User: The target is the UPF0235 protein E6K63_04520 from Nitrospirota: MSRSSVRDSPEGAVLTVQVQPKAARTEYMGTHGDALKFRVAAPPVEGAANEALRSFLAQRFGLSKGAVVVRAGLASRRKQVLLTGVPASLVRDVLPDRPSRSESRGGNRLRDTAV

The starting antibody Fv is: VH: EVQLQQSGAELVKPGASVKLSCTASGFTDNDYIMHWVKQRPEQGLEWIGRIITDLGKAKYDPKFQGKATITADTSSNTAYLQLSSLTSEDTAVYYCARFGEKYYWGQGTTLTVSS VL: DIVLTQSQKFMSTSVGDRVSVTCKASQNVGSFLAWYQQKPGQSPKALIYSSRTRLSGVPDRFTGSGSGTDFTLTISNVQSEDLAEYFCQQYYSSYYTFGGGTKLEIK

In silico complex, binder last:
């Protein structure tokens, strides 16, 4: 669990992601358990959530969409996503574990609800 | 057309402070990472730090902690580098840069610290 | 901090030659290494990122190789406009560092 939701690989950073569809907008929600949680502005149909997530991450990291690859969990809310050429250290800086200004200091709360 | 335009050359006295600017134009996003780099003729390139403008959060090489302050104004797409307690060691060319799949560098700002 | 060492501070070559600029990292940086060219009076220009990926518009005579701690920029068929200083840079860490540079002179 403490290995975190982001790790390096030879090709780039691999993210463990939890996706919630049907949102008004696509946004990063912070760490949720051992995953980075996102709400996506997409219907709950296969492919649409993946495309919304890929577009969001590509924009945030200055990548083409082809550099953002859903490696596992194509039909699952829990996915493995590769950011080609991006180190895990940058991912942790851009998608921090505690992005909210409102205090939810009980990091246990976020971790307990991710699973 | 994409550009990083830096403020003009500065001549300042030891002990003073200076604030250098870098304005991004031609980019379609307001959420980016701006880096600052120092170059002296005999010492090569030194990374000062960077700011993630979405978060308003800067990170610095330890050698520049306390010397440099990096800020950004997202409404004007401008990042700033403030240098304090200037000495002759601060005489250099300072660059702003955006890294990613594409690499953009400003034209550089020459800072001369002289009594 | 991650130190990048370019042991060759100065190199001299001729048009048409093949040269290799080396960069050694003090610890494993994976493939998160970039190469820059800087001509006199100009800003740095990125040539290679991710150890071996050329940026758009960079001639294919520039090739990058290596991973981990040992990296090489190879310039095949050197041209007179390749007169420049070449820097490696790691972005594996949140704290980026540059190599000391290698000045390439064309005879």
């Amino acid at each position: 669990m403490s290995r975190s939701s982001v790790r390096d690989s030879p090709e780039g950073a691999v993210l463990t992601v939890q996706v919630q569809p049907k949102a008004a907008r696509t946004e990063y929600m912070g760490t949720h358990g051992d995953a980075l949680k996102f709400r996506v502005a997409a219907p709950p149909v296969e492919g649409a959530a993946n495309e919304a997530l890929r577009s969001f991450l590509a924009q945030r990291f200055g990548l083409s969409k082809g550099a953002v690859v859903v490696r596992a969990g194509l039909a699952s809310r829990r996915k493995q996503v590769l950011l080609t050429g991006v180190p895990a250290s940058l991912v942790r800086d851009v998608l921090p574990d505690r992005p909210s200004r409102s205090e939810s200091r009980g990091g246990n709360r976020l971790r307990d609800t991710a699973v | 057309e994409v550009q990083l335009q830096q403020s003009g050359a500065e001549l300042v006295k030891p002990g003073a402070s200076v604030k250098l600017s870098c304005t991004a134009s031609g980019f379609t996003d307001n959420d980016y990472i701006m880096h600052w780099v120092k170059q002296r003729p005999e010492q090569g390139l030194e990374w000062i730090g960077r700011i993630i403008t979405d978060l308003g959060k800067a990170k610095y090489d330890p050698k520049f902690q306390g010397k440099a302050t990096i800020t950004a104004d997202t409404s004007s797409n401008t990042a700033y580098l403030q240098l304090s307690s200037l000495t002759s060691e601060d005489t250099a060319v300072y660059y702003c840069a955006r890294f990613g799949e594409k690499y953009y560098w400003g034209q550089g700002t020459t800072l001369t610290v002289s009594s | 901090d991650i130190v990048l060492t370019q042991s060759q501070k100065f190199m001299s070559t001729s048009v048409g030659d093949r040269v290799s600029v080396t960069c050694k990292a003090s610890q494993n940086v994976g493939s998160f290494l970039a190469w820059y060219q800087q001509k006199p009076g100009q800003s740095p220009k990125a040539l290679i990122y991710s150890s071996r990926t050329r940026l758009s518009g960079v001639p294919d005579r520039f090739t990058g190789s290596g991973s981990g701690t040992d990296f090489t920029l190879t310039i095949s068929n050197v041209q007179s406009e390749d007169l420049a200083e070449y820097f490696c840079q790691q972005y594996y860490s949140s704290y980026y560092t540059f190599g000391g540079g290698t000045k390439l002179e064309i005879k």

Where is the site?

Advisor: It spans helices around Arg60 and Asp93 and a loop from Gly85 to Pro87. Numbering runs sequentially along each chain. HC and LC mark the antibody's heavy and light chains; unmarked residues are the target's. All structures and outcomes here are computed, and none is experimentally confirmed.

User: With the starting design as the reference, what about valine in place of LC Phe32, which packs against Gly12 and Gly85 through Pro87, and leucine in place of LC Tyr96, which grazes Leu90?

Advisor: These mutations are predicted to weaken binding greatly. No reliable pose emerges; perhaps smaller side chains cannot cover the loop.

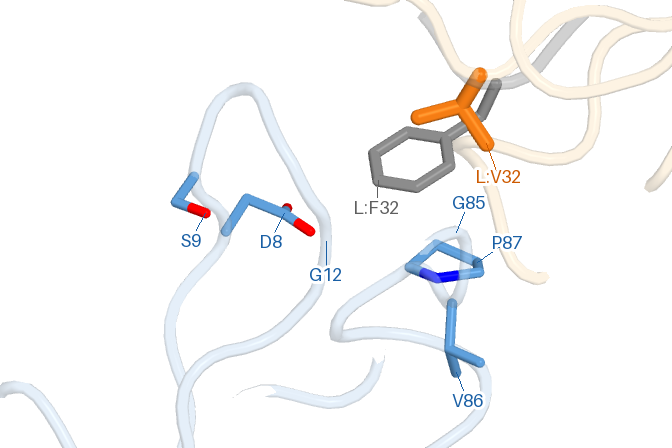
Valine in place of LC Phe32 near Pro87, overlaid on the earlier pose, with the old side chain gray, the new orange and target residues blue. Dashes in these pictures mark polar contacts in a single prediction; the text follows the consensus of the predictions, so the two can differ.

User: Next is tyrosine in place of both HC Ile33, which rests on Leu90, and LC Ser93, which brushes Ser89.

Advisor: The pair is predicted to diminish binding sharply. The pose becomes uncertain, possibly through crowding.

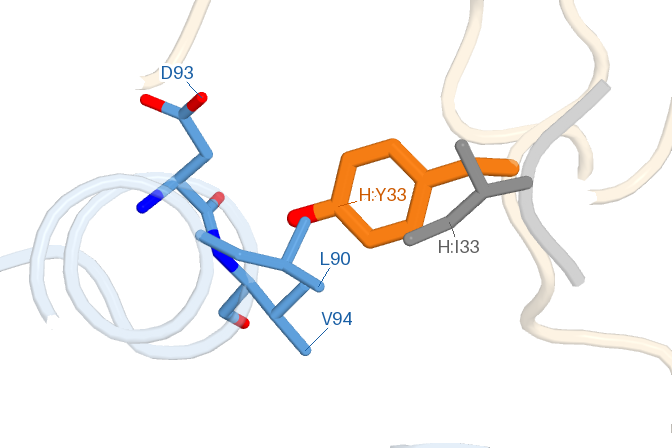
Tyrosine in place of HC Ile33, overlaid near Leu90.

User: And lysine in place of HC Ile52, serine in place of LC Tyr91 and tyrosine in place of LC Ser94? The originals touch Asp93 and Val94, pack on Pro87, and hydrogen-bond to Asp93, respectively.

Advisor: Binding is predicted to weaken greatly. Without a dependable pose, the cause stays unclear.

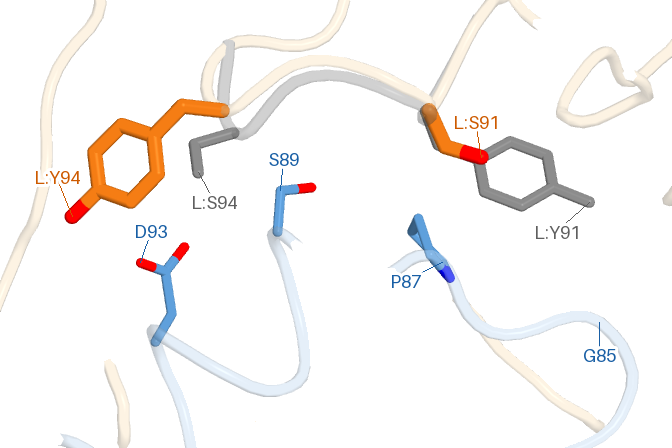
Tyrosine and serine in place of LC Ser94 and Tyr91, overlaid near Asp93 and Pro87.

User: What about tyrosine in place of HC Arg50, which salt-bridges Asp93, with glycine in place of loop-covering LC Phe32?

Advisor: That is predicted to diminish binding severely. The pose shifts, HC Tyr50 hydrogen-bonds to Asp93 and LC Gly32 loses contact. Giving up both charge pairing and ring packing is probably costly.

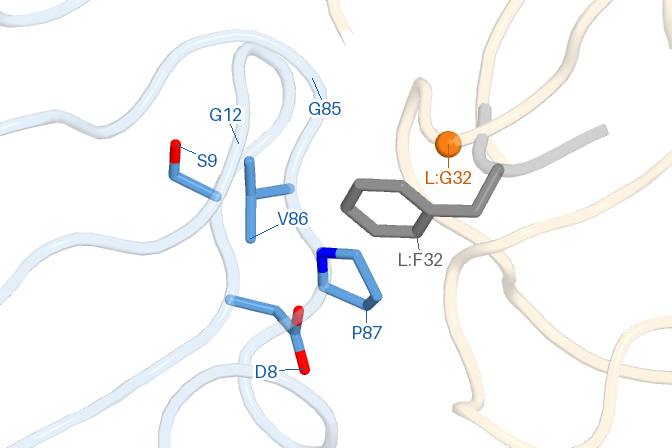
Glycine in place of LC Phe32, beside Val86 and Pro87.

User: Consider phenylalanine in place of HC Leu55, which packs on Pro96, and tyrosine in place of LC Ser31, which skims Pro10.

Advisor: This round is predicted to weaken binding. LC Tyr31 packs against Pro10, but HC Phe55 leaves Pro96 for Arg60, perhaps a poorer nonpolar fit.

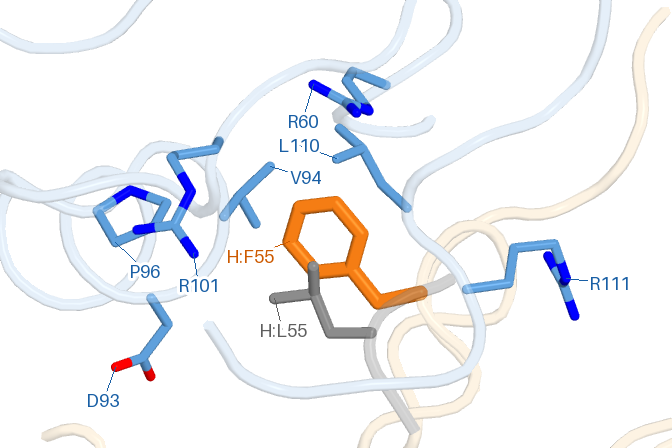
Phenylalanine in place of HC Leu55, with Arg60 and Pro96.

User: HC Glu101 touches Leu63 and bonds to Ser64's backbone, while LC Tyr92's backbone bonds to Ser89. What about serine in place of the first and glutamate in place of the second?

Advisor: Predicted binding hardly changes. Those contacts survive and HC Ser101 adds a backbone bond to Gly62, though LC Glu92 nears the like-charged Asp8. Reliance on backbone bonds may explain the tolerance.

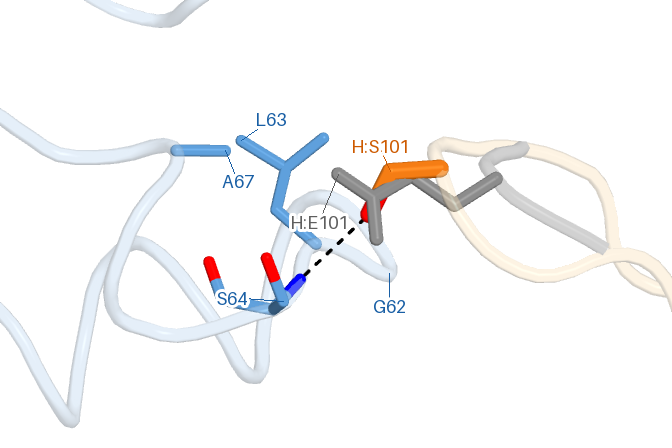
Serine in place of HC Glu101, beside Leu63 and Ser64.

User: Now take serine in place of HC Arg50, tyrosine in place of LC Ser50 and tryptophan in place of LC Tyr91. The originals meet Asp93, Gly85 (faintly) and Pro87, respectively.

Advisor: Together they are predicted to diminish binding greatly. Both new rings find backbone hydrogen bonds in a shifted pose, apparently too little to offset the lost Asp93 salt bridge.

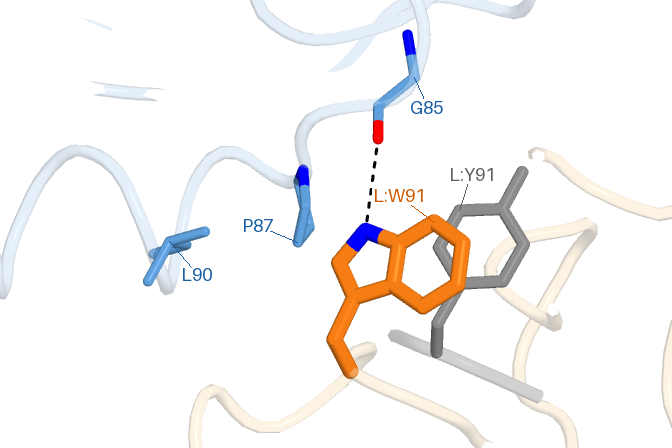
Tryptophan in place of LC Tyr91, near Gly85 and Pro87.

User: What about lysine in place of HC Arg50, glycine in place of HC Asp54 and tryptophan in place of LC Tyr92? The originals pair with Asp93, Arg60 and Ser89, respectively.

Advisor: Binding is predicted to stay about level. HC Lys50 preserves its salt bridge, and LC Trp92 keeps the backbone bond while adding Asp8 packing. The Arg60 salt bridge disappears, so it may be dispensable or compensated.

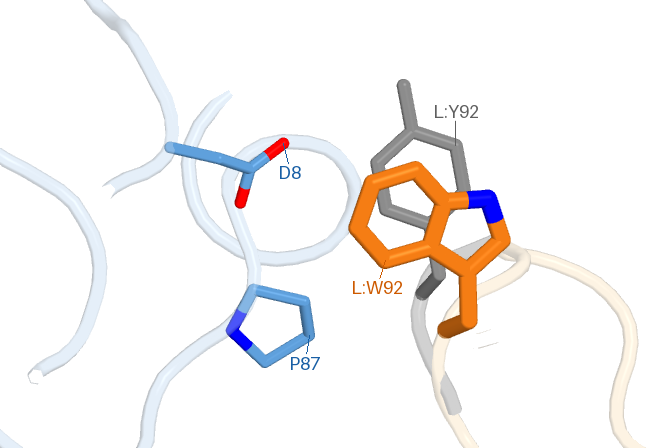
Tryptophan in place of LC Tyr92, near Asp8 and Pro87.

User: And glutamine in place of HC Arg50, valine in place of LC Phe32 and asparagine in place of LC Ser93? The originals engage Asp93, the Pro87 loop and, marginally, Ser89.

Advisor: The trio is predicted to weaken binding drastically. No trustworthy pose remains, plausibly because the charge and the ring vanish together.

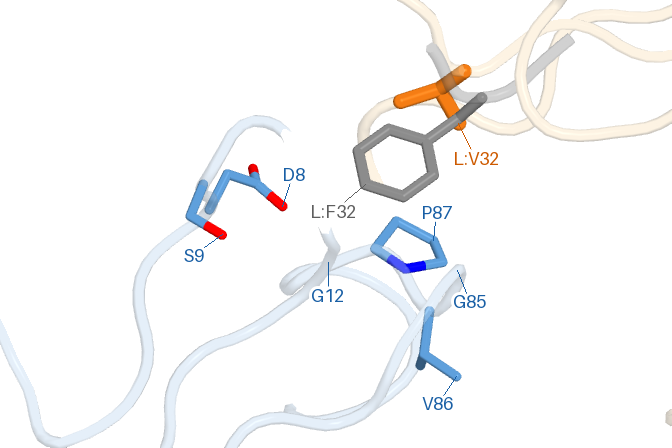
Valine in place of LC Phe32, overlaid near Val86 and Pro87.

User: How about histidine in place of LC Tyr91, which lies against Pro87, and glycine in place of LC Ser94, which hydrogen-bonds to Asp93?

Advisor: They are predicted to diminish binding steeply. Both new residues merely graze the target, suggesting that the packing, the hydroxyl or both matter.

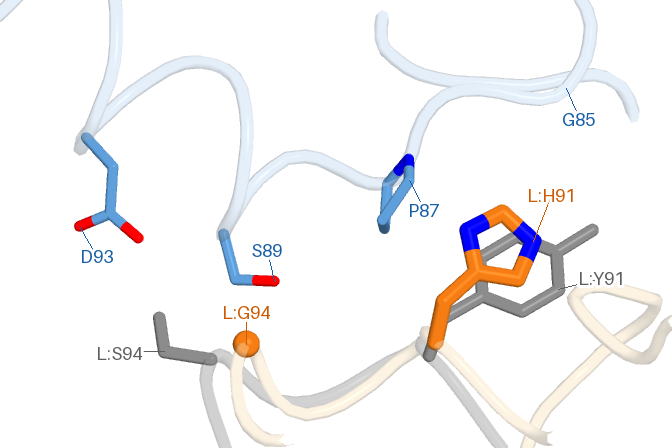
Histidine and glycine in place of LC Tyr91 and Ser94, near Pro87 and Asp93.

User: Next come glutamate in place of HC Asp31, alanine in place of LC Ser94 and arginine in place of LC Tyr96. The originals brush Arg60, bond to Asp93 and brush Leu90, respectively.

Advisor: Again, binding is predicted to weaken greatly. The pose is unresolved, though losing the hydroxyl or putting charge beside Leu90 could contribute.

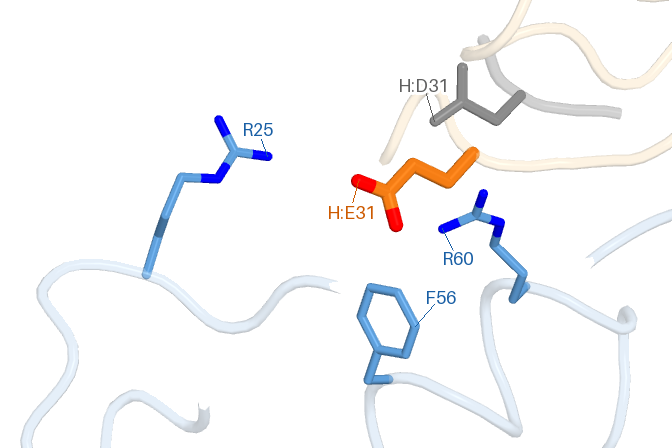
Glutamate in place of HC Asp31, near Phe56 and Arg60.

User: What about valine in place of HC Asp31, at the edge of Arg60, with tyrosine in place of LC Phe32 on the Pro87 loop?

Advisor: This pair is predicted to strengthen binding and becomes the reference. HC Val31 makes no stable contact. LC Tyr32 retains ring packing and hydrogen-bonds to Asp8 and Val86's backbone, so its hydroxyl may help, although the mutations are not separated.

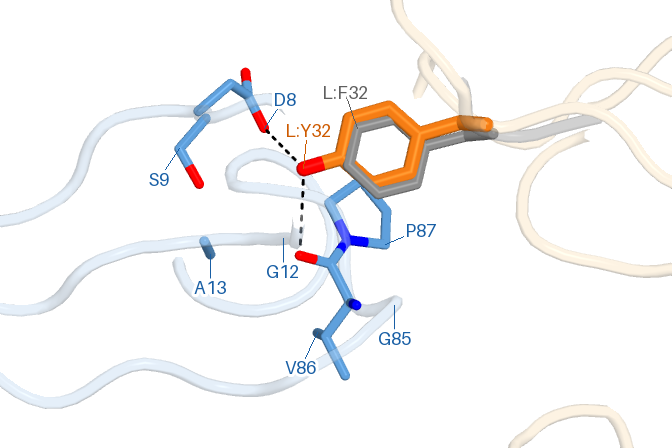
Tyrosine in place of LC Phe32, with Asp8, Val86 and Pro87.

User: From there, take threonine in place of HC Ile52, which contacts Asp93 and Val94, and leucine in place of HC Lys57, which grazes Asp93, Pro96 and Asp112.

Advisor: These are predicted to boost binding, and both carry forward. HC Leu57 packs on Pro96 and HC Thr52 on Arg60. The shifted pose takes LC Tyr32 off Asp8 but brings HC Val31 against Phe56 and Arg60, likely a better fit along that helix.

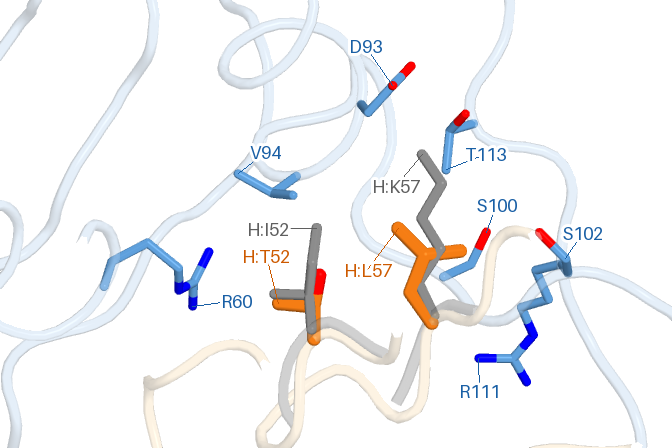
Leucine and threonine in place of HC Lys57 and Ile52, near Arg60 and Val94, with the old binder overlaid.

User: What about isoleucine in place of both HC Thr52 and HC Leu57, now touching Arg60 and Pro96?

Advisor: The change is predicted to weaken binding. HC Ile52 returns to Asp93 and Val94, HC Ile57 loses Pro96, and HC Val31 leaves Phe56. Side-chain shape seems to matter beyond hydrophobicity.

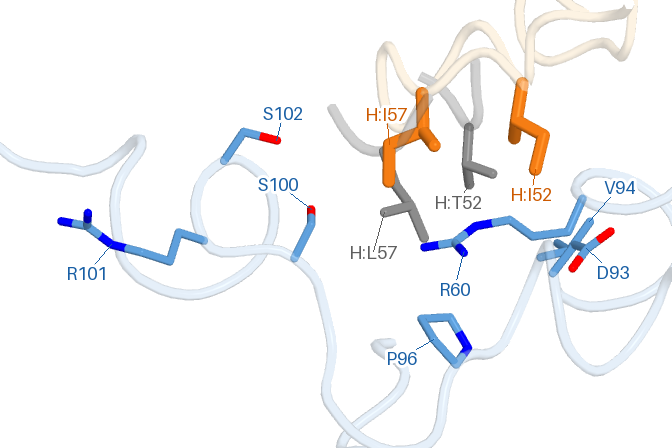
Isoleucine in place of HC Leu57 and Thr52, with Arg60, Val94 and Pro96.

User: And leucine in place of HC Asp54, methionine in place of LC Tyr32 and tyrosine in place of LC Ser50? The originals salt-bridge Arg60, bond to Val86 and skim Gly85, respectively.

Advisor: The set is predicted to diminish binding greatly. HC Leu54 meets Gln59, LC Met32 touches Asp8 and Pro87, and LC Tyr50 reaches Ser9 and Pro10. This packing probably cannot replace the lost polar bonds.

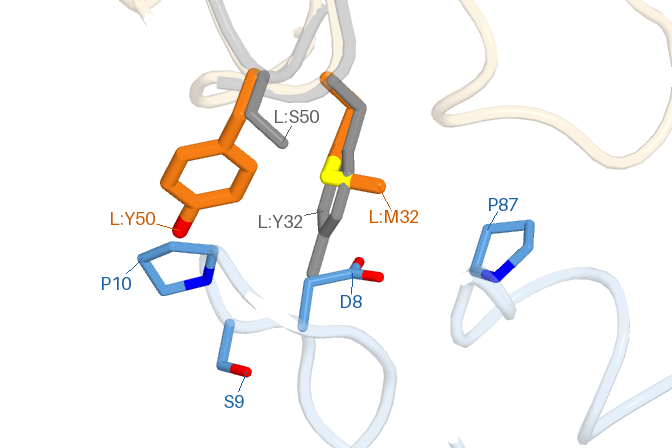
Methionine and tyrosine in place of LC Tyr32 and Ser50, near Pro10 and Pro87, with the old binder overlaid.

User: Consider phenylalanine in place of HC Gly100, which brushes Phe61 and Gly62, and tryptophan in place of LC Tyr32, bonded to Val86.

Advisor: Binding is predicted to weaken substantially. Both rings pack on Pro87, but the Val86 bond goes and HC Val31 leaves Phe56 and Arg60. The bulk may displace the antibody.

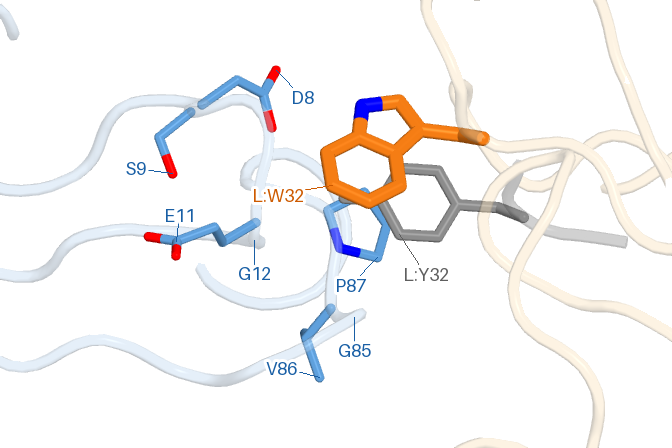
Tryptophan in place of LC Tyr32, beside Val86 and Pro87.

User: What about isoleucine in place of HC Val31, which touches Phe56, Gln59 and Arg60, and serine in place of LC Tyr92, backbone-bonded to Ser89?

Advisor: Predicted binding is essentially unchanged, so the reference stands. The contacts persist, presumably because isoleucine resembles valine and the Ser89 bond needs no particular side chain.

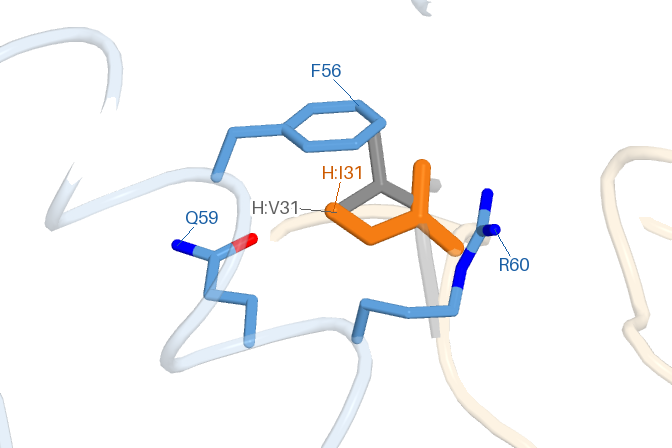
Isoleucine in place of HC Val31, with Phe56, Gln59 and Arg60.

User: How about isoleucine in place of HC Asp29, glutamate in place of HC Asn30 and valine in place of HC Ile33? The first touches Gln59, the second nothing steadily, and the third Arg60 and Val94.

Advisor: The combination is predicted to strengthen binding and becomes the reference. HC Glu30 salt-bridges Arg25, HC Val33 keeps Val94, and HC Ile29 lacks stable contact. As the pose shifts, HC Tyr32 meets Gln59 and HC Thr52 reaches Val94. The new charge pair and packing may both contribute.

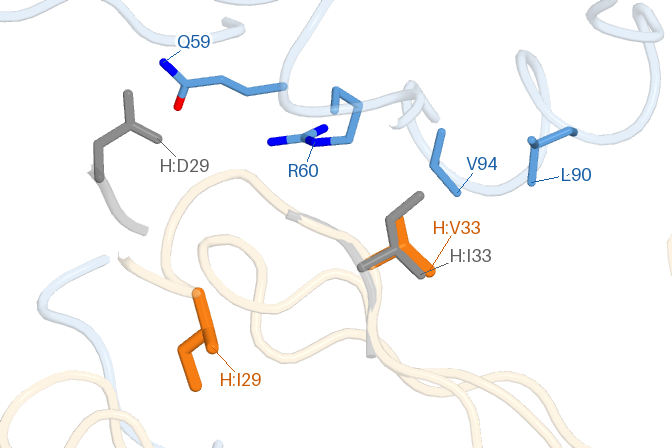
Valine and isoleucine in place of HC Ile33 and Asp29, near Gln59 and Val94.

User: Which design is best overall?

Advisor: This latest reference, predicted to bind far more strongly than the start: VH: EVQLQQSGAELVKPGASVKLSCTASGFTIEVYVMHWVKQRPEQGLEWIGRITTDLGLAKYDPKFQGKATITADTSSNTAYLQLSSLTSEDTAVYYCARFGEKYYWGQGTTLTVSS VL: DIVLTQSQKFMSTSVGDRVSVTCKASQNVGSYLAWYQQKPGQSPKALIYSSRTRLSGVPDRFTGSGSGTDFTLTISNVQSEDLAEYFCQQYYSSYYTFGGGTKLEIK

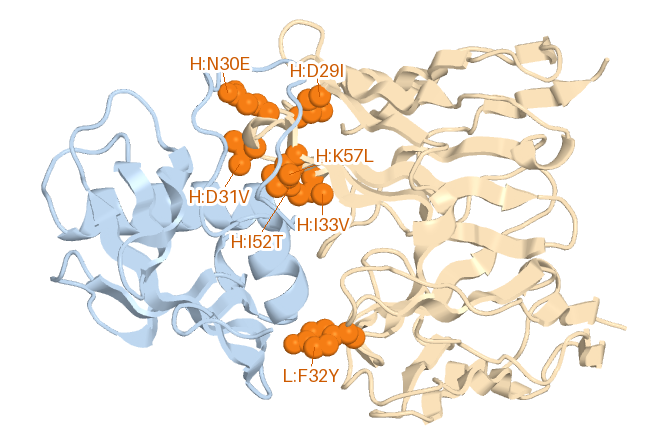
The final complex, with target pale blue, binder pale orange and side chains differing from the start as orange spheres.

User: What does this target want?

Advisor: The predictions favor a positive residue at HC 50 facing Asp93, supported by HC Lys59 and LC Ser94's hydroxyl, and tyrosine at LC 32 over the Pro87 loop. They also favor valine or isoleucine at HC 31 against Phe56, compact HC Val33 and Thr52 by Val94, leucines at HC 55 and 57 on Pro96, and HC Glu30 opposite Arg25. LC 92 tolerates varied side chains.

Since mutations always come in groups, individual credit is uncertain. Still, the predictions argue against neutralizing HC 50, replacing LC Tyr91 or Ser94, putting nonaromatic residues or tryptophan at LC 32, and adding rings at HC 33 or 100.